The surface this binder covers belongs to a WYL domain-containing protein from Hyphomicrobiales. It takes in a helix at the start of the chain, a strand and loop near the end, and a few residues from the middle, mixing leucines and prolines with charged side chains. The binder is a 91-residue minibinder.

The target, which may be a single domain of the full protein: MTAERLKRAILDRRCLTAWYRGTERRFALHALGLKADGTPAAFAFQYGGGTTTNLPARGEWRCFDLDQLADIQQNGDRWRTPPNYNLARQTCLAEILLSIPER

The starting binder: QNKIVVKPGALEDFYRSVARALRSPRAWRAYRRFRRERRRGRLGRYDPARDRLRVDAAAFFAFGDAALAAMGVSPERSERLWRRFLLRRRR

A model of the two together, with the target as the first chain:
């Protein structure tokens, strides 16, 4: 179930809704991998939902620990890859296992 | 066509471990076919400096599902193995 949702999101470029650290987040998953400490994580563009700090209107890149994402569901929101998507400069993932290609 | 980038060494290790666990000539033939197709560039565009393989997303998952089926992996076990690969944990 969870693996199939991640597979479909990557395959079809489908945005996700999930709970993370007490708030609902809407985001486009762009990379999966491991943080430097080996924690599985998602490098994702959050364009909606709450945060412990304010979310900029245009959205912001986030590093989500995968085991803290709950109730993951696809939504019908438009997929976006902002022009600042850059796997060489991101600091979320030390090892990238799977990603959307850069432009 | 939607593209994705995969670290093929990690994917190769995934298929090798499945073939080793199944301990059958059929599973080892499927694994060797994957390696051959990868090395011949038939799985997508490979960047050796970064160890990155750019592939069509639908073809990648269809190839992976077909490879596991050819190894004799049930659909239920295939789901668990894909989950392990996508949500891989290190200590």
């Amino acid at each position: 179930m969870t693996a199939e949702r991640l597979k479909r999101a990557i395959l079809d470029r489908r945005c996700l809704t999930a709970w993370y650290r007490g708030t609902e987040r809407r985001f486009a998953l762009h990379a999966l991998g491991l943080k430097a400490d080996g924690t599985p994580a998602a490098f994702a563009f959050q364009y909606g939902g709450g945060t412990t700090t304010n979310l900029p209107a245009r959205g912001e890149w986030r590093c989500f620990d995968l085991d803290q994402l709950a109730d993951i569901q696809q939504n019908g929101d438009r997929w976006r890859t902002p022009p600042n998507y850059n796997l060489a400069r991101q600091t979320c993932l030390a090892e990238i296992l799977l990603s959307i290609p850069e432009r | 066509q939607n593209k994705i980038v995969v670290k093929p060494g990690a994917l190769e290790d995934f298929y090798r471990s499945v073939a080793r666990a199944l301990r059958s000539p059929r599973a080892w033939r499927a694994y060797r076919r994957f390696r051959r197709e990868r090395r011949r560039g038939r799985l997508g565009r490979y960047d050796p400096a970064r160890d990155r393989l750019r592939v069509d997303a639908a073809a990648f998952f269809a190839f992976g599902d077909a490879a596991l089926a050819a190894m004799g992996v049930s659909p239920e076990r295939s789901e668990r193995l894909w989950r392990r690969f996508l949500l891989r944990r290190r200590r």

All structures and binding effects here are computed predictions, not experimental measurements.

At the outset, the binder's first strand runs along the target's L97 to P101, with binder V5 and K7 making backbone hydrogen bonds to target S99 and L97. Two binder helices meet the target's opening helix, and the binder's tail reaches target L34, P40 and L66. Each trial alters the working design, meaning the best one so far.

## Trial 1: R90M

R90M is predicted to weaken binding to the target. In the binder's tail, R90 rests against target L34, makes a backbone hydrogen bond with G38 and forms a salt bridge with E95. The methionine variant cannot be placed reliably on the target. Methionine is long but uncharged, so losing the salt bridge is a plausible cause. R90 stays.

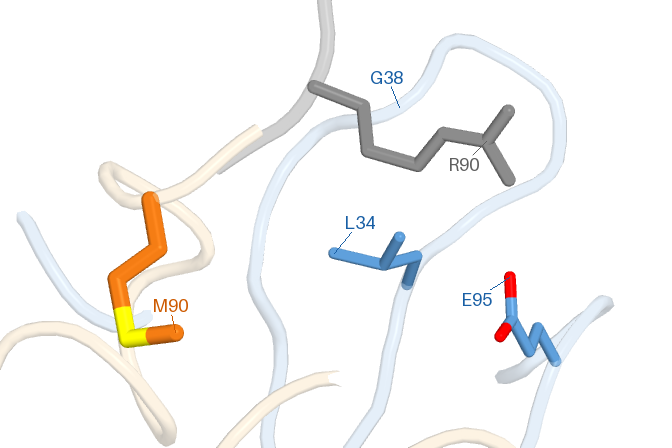
R90M overlaid on the earlier pose, with the old side chain in gray, the new one in orange and target L34, G38 and E95 in blue. Dashes in these pictures mark polar contacts in a single prediction; the text follows the consensus of the predictions, so the two can differ.

## Trial 2: R83G

In terms of predicted binding, R83G makes the binder superior to the working design. The arginine, in the binder's fourth helix, leans on target A3, which glycine only grazes. Binder I4 also loses touch with target I10. With no contact gained, the cause is uncertain, but a long side chain may crowd this spot. R83G is carried forward.

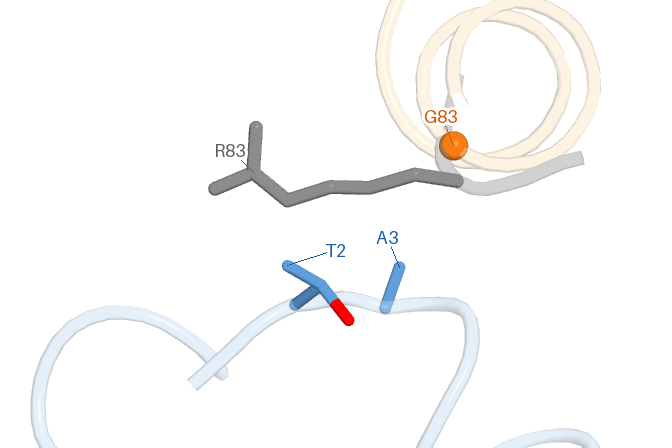
R83G beside target T2 and A3.

## Trial 3: K3L

Next to the working design, the K3L variant is expected to bind far worse. K3, in the binder's first strand, hydrogen-bonds to target R13 through its backbone, and the variant has no dependable placement. Leucine could make the same bond, so the contacts do not explain the drop. The change is set aside.

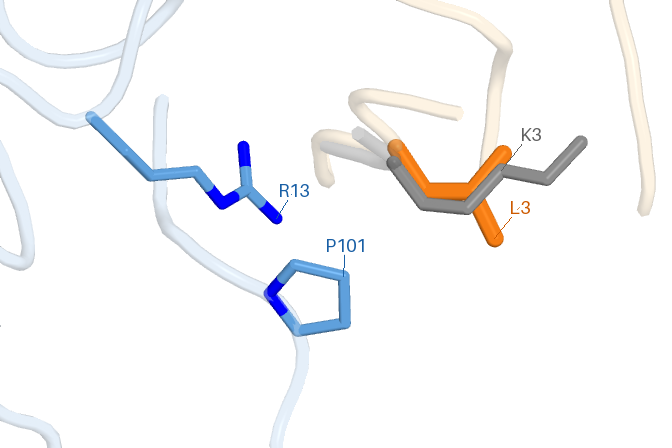
K3L overlaid on the earlier pose, near target R13 and P101.

## Trial 4: R89F

The model says R89F weakens the interface. In the working design, tail residue R89 forms a salt bridge with target E95, whereas phenylalanine finds no lasting partner. Binder I4 and F61 gain contact with target I10, and binder L87 with target L6, while binder L86 leaves target A3. Those gains apparently do not repay the lost charge pair, and R89 stays.

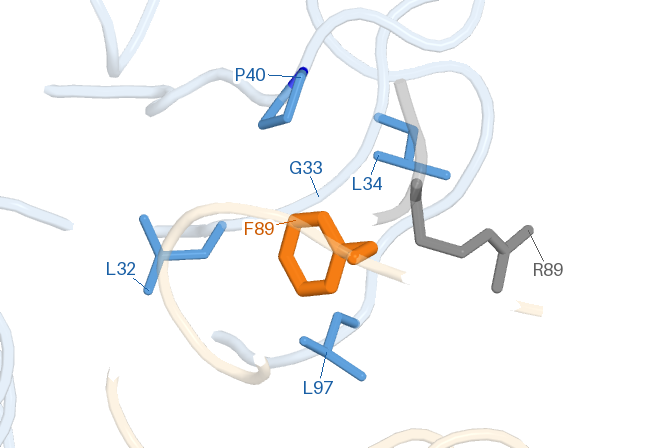
R89F near target L32, L34, P40 and L97, with the old binder overlaid on the new pose.

## Trial 5: N2L+E79D

N2L+E79D is likely to be very detrimental to binding, relative to the working design. Binder N2 lies against target R13, while E79, in the fourth helix, has no consistent partner at this stage. The variant's position on the target is unresolved. Leucine removes a polar amide and aspartate tends to suit helices less well than glutamate, but the effects cannot be separated. Neither change is kept.

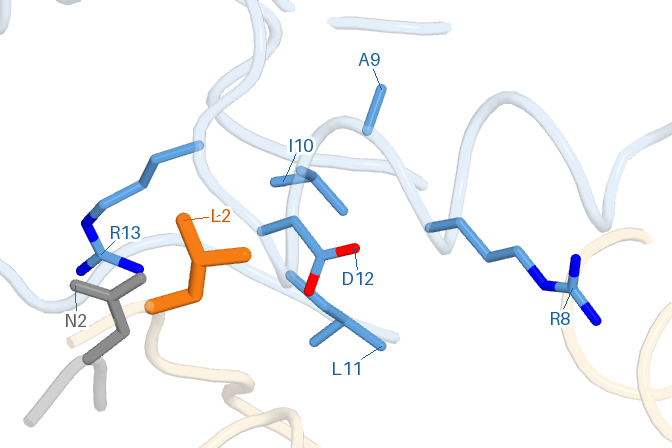
N2L overlaid on the earlier pose, beside target R8 through R13.

## Trial 6: R88P

If R88P is engineered into this binder, the target is predicted to find it a tighter partner. The arginine in the tail has no regular contact, but proline settles against target P40. Binder L87 gains target L6, and binder L86 loses target A3. Proline offers a small nonpolar ring and restricts the backbone, which may hold the tail in a useful shape. R88P joins the working design.

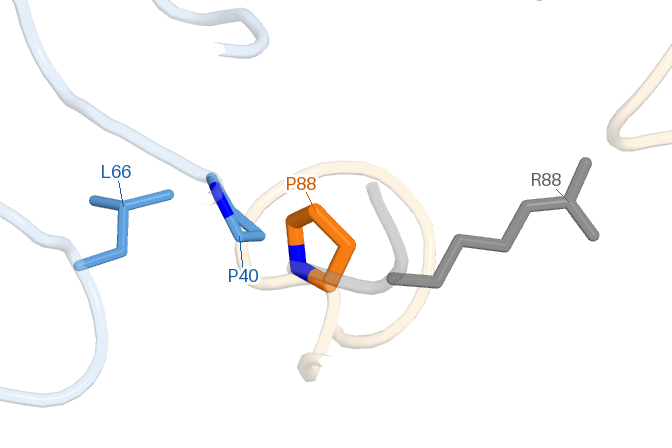
R88P near target P40 and L66, with the old binder overlaid on the new pose.

## Trial 7: L86V

L86V greatly weakens predicted binding. L86, at the end of the binder's fourth helix, sits against target K7, and with valine no trustworthy arrangement emerges. Valine is shorter and branches next to the backbone, so it may both fall short of the target and unsettle the helix. L86 stays.

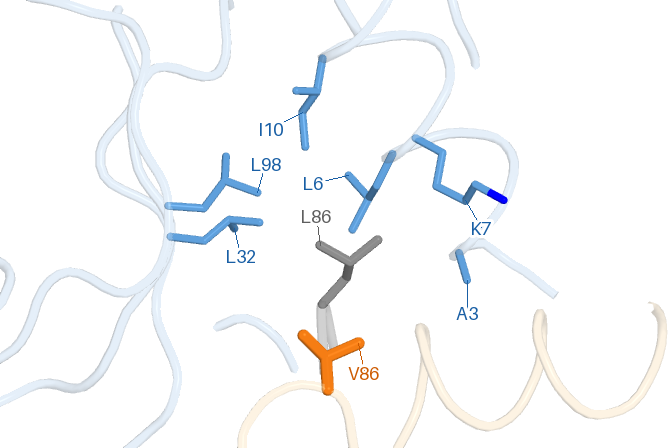
L86V overlaid on the earlier pose, among target A3, L6, K7, I10, L32 and L98.

## Trial 8: A57I

For binding the target, A57I presumably makes the binder inferior to the working design. Both side chains touch target L11 from the binder's third helix. With isoleucine, however, binder N2 loses its hydrogen bond to the L11 backbone and its contact with target R13, while binder Q1 picks up a backbone hydrogen bond to R13. The added bulk seems to displace the start of the binder chain, so alanine is retained.

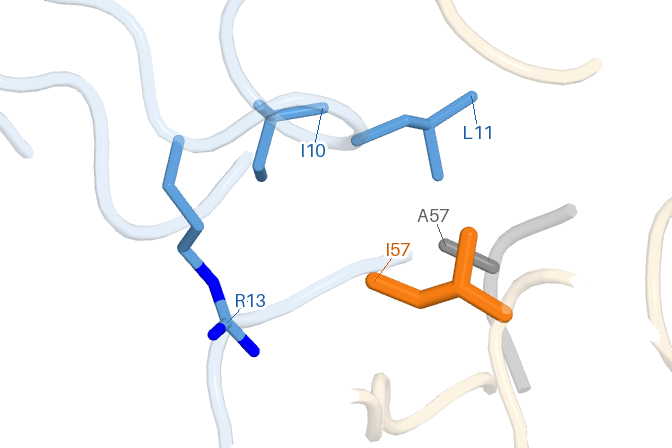
A57I beside target I10, L11 and R13.

## Trial 9: A10L

Compared with the working design, the A10L variant is expected to bind about equally well. Alanine in the binder's first helix only brushes target L97, and leucine makes fuller contact. Meanwhile binder I4 slips off target L98, binder K7 stops leaning on target E95, and binder P88 leaves target P40. The gain and losses may cancel, and the change is not adopted.

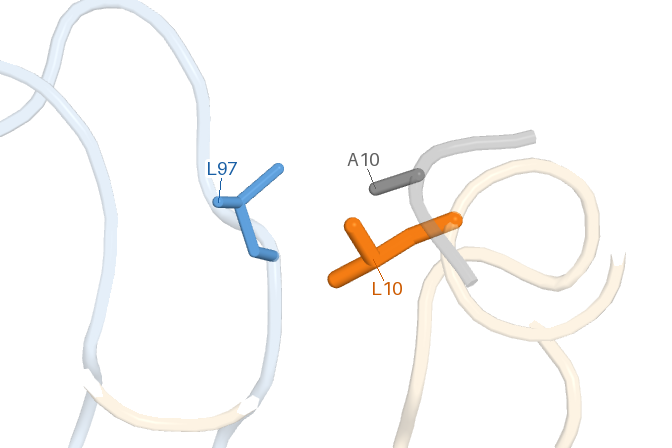
A10L beside target L97.

## Trial 10: G83W

According to the model, G83W weakens the interface. Tryptophan presses against target A3 and K7, where glycine hardly reaches A3. But binder K7, L87 and P88 lose side-chain contact with target L97, T2 and P40, respectively. Since glycine also outperforms arginine here, a large side chain probably props the surfaces apart. G83 stays.

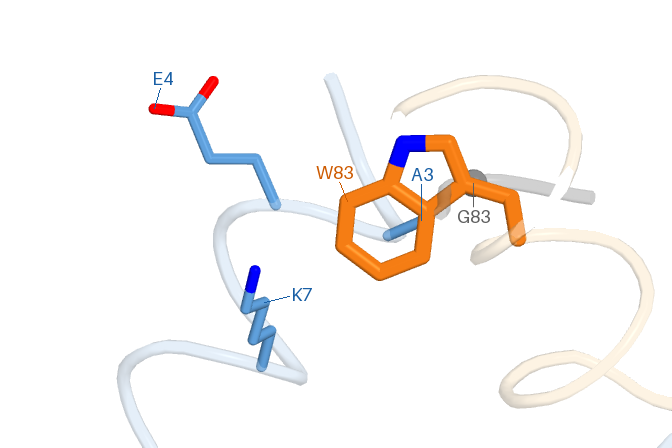
G83W beside target A3, E4 and K7.

## Trial 11: I4L+F34E

I4L+F34E is likely to be beneficial for binding, relative to the working design. In the binder's first strand, leucine keeps isoleucine's contact with target L98 and adds I10. Position 34, in the binder's second helix, has no persistent target contact as either residue, and binder P88 loses target P40. This trial alone cannot say which change helps. Both are carried forward.

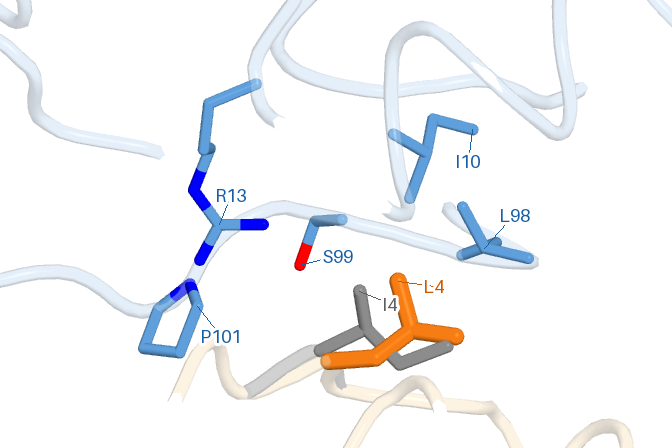
I4L among target I10, R13, L98, S99 and P101.

## Trial 12: K3L

With K3L built into the current binder, the target is predicted to find it a much looser partner. Binder K3 now touches target P101 as well as bonding to R13 through its backbone. As in trial 3, the leucine variant cannot be positioned with confidence, and the contacts offer no clear reason. The working design is unchanged.

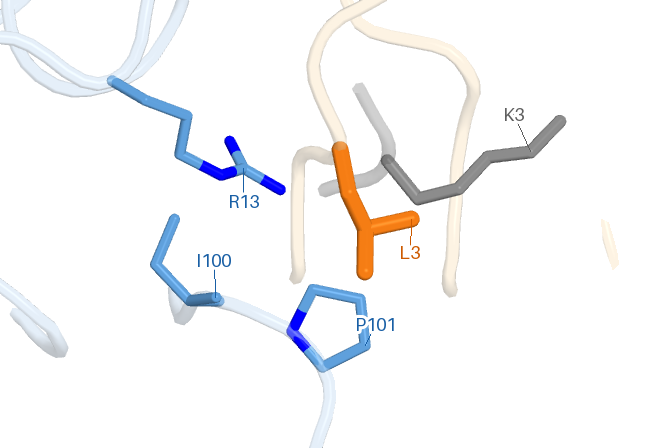
K3L overlaid on the earlier pose, near target R13, I100 and P101.

## Trial 13: V5H+A58L+F61E+W82Y

V5H+A58L+F61E+W82Y is predicted to weaken binding sharply. Binder V5 pairs with the backbone of target S99 and touches P101, and binder F61 covers target K7 and L11. Binder A58 and W82 only skim target L11 and K7, respectively. No reliable complex emerges for the variant. Putting a charge next to L11 in place of an aromatic ring could be costly, but no single change can be blamed. All are dropped.

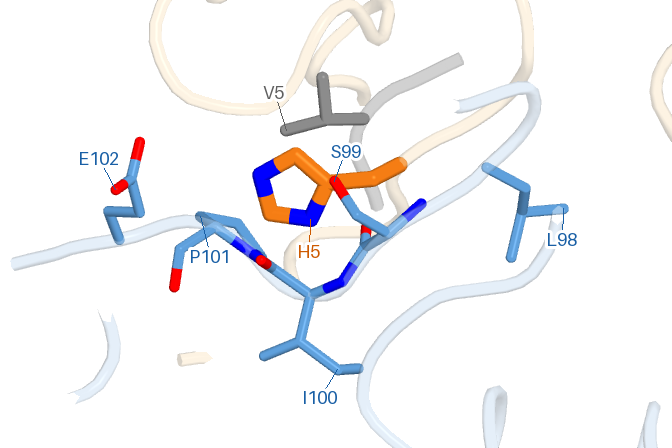
V5H overlaid on the earlier pose, beside target L98 through E102.

## Trial 14: L4I

In terms of computed binding, L4I leaves the binder roughly on par with the working design. Isoleucine keeps target L98 but lets go of I10. Binder V6 and F61 gain target L98 and I10, and binder D65 forms a salt bridge with target K7, while binder K7 and L87 lose some contacts.

Because undoing I4L costs so little, F34E may account for the gain in trial 11, by a route the contacts do not reveal. L4 stays in the working design.

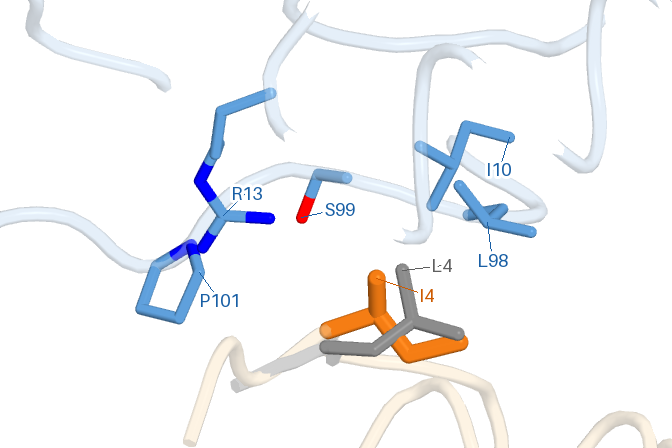
L4I among target I10, R13, L98, S99 and P101.

## Trial 15: V5F

Set against the working design, the V5F variant is expected to bind worse. Phenylalanine preserves valine's backbone hydrogen bond with target S99 and its contact with P101. Binder V6 and F85 even gain target L98 and L97. The contacts do not account for the decline, though compact, branched valine may simply suit this strand better. V5 stays.

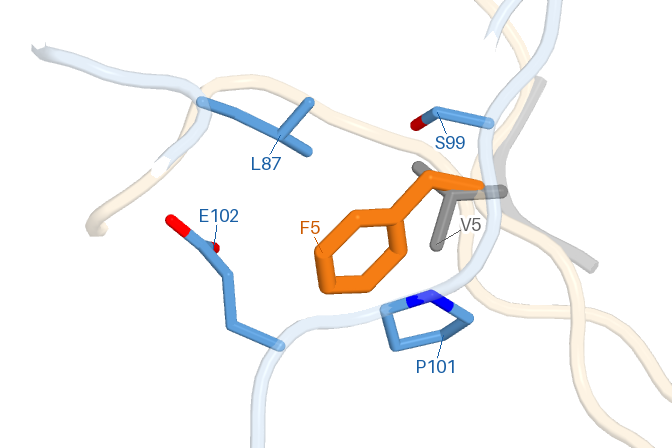
V5F near target L87, S99, P101 and E102.

## Trial 16: K3L+L4I+G9S+L87Q

The model says K3L+L4I+G9S+L87Q greatly strengthens the interface. Binder L3 keeps the lysine's backbone bond to target R13 and its contact with P101. Binder I4 holds target L98 but not I10, and position 9, in the first helix, makes no lasting contact as glycine or serine. In the tail, Q87 keeps target L66 and trades A3 for P40.

Binder V6 gains target L98 and binder P88 regains target P40, while binder R52 loses a hydrogen bond to target I96 and binder R91 a salt bridge with target E95. A reseated tail may contribute, but no change can take the credit alone. K3L does badly by itself in both earlier trials, so its effect evidently depends on the surrounding sequence. All four changes are kept.

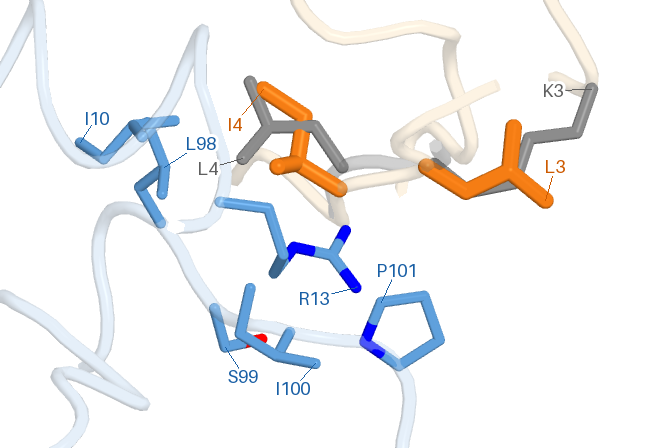
L4I and K3L among target I10, R13 and L98 through P101.

## The resulting design

Trial 16 gives the best design overall, with a confidently modelled interface and far better predicted binding than the start. It carries K3L, G9S, F34E, R83G, L87Q and R88P, with position 4 back at isoleucine.

Its sequence: QNLIVVKPSALEDFYRSVARALRSPRAWRAYRRERRERRRGRLGRYDPARDRLRVDAAAFFAFGDAALAAMGVSPERSERLWGRFLQPRRR

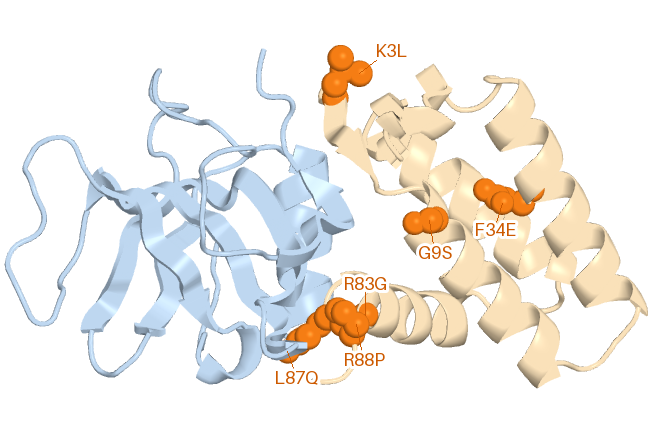
The whole final complex, with the target in pale blue, the binder in pale orange and side chains that differ from the start as orange spheres.

## What this target wants

The predictions favor a binder strand that pairs with the backbone of target L97 and S99, using binder K7 and V5. Valine is preferred to phenylalanine at position 5, and either isoleucine or leucine at position 4 can cover target L98. Just ahead of the strand, the polar N2 hydrogen-bonds to the backbone of target L11.

Against the target's opening helix, the modelled interface relies on nonpolar side chains of the right size: a small A57 and an aromatic F61 at target L11, a full-length L86 at target K7, and glycine at binder position 83. In the tail, the predictions favor proline at 88 near target P40, accept glutamine at 87, and prefer arginine to the nonpolar replacements tried at 89 and 90, although the salt bridges those arginines make come and go.

The predictions argue against extra bulk at binder positions 5, 57 and 83, against shortening L86, and against introducing K3L on its own. An added contact often displaces others, so each change has to be judged across the whole interface.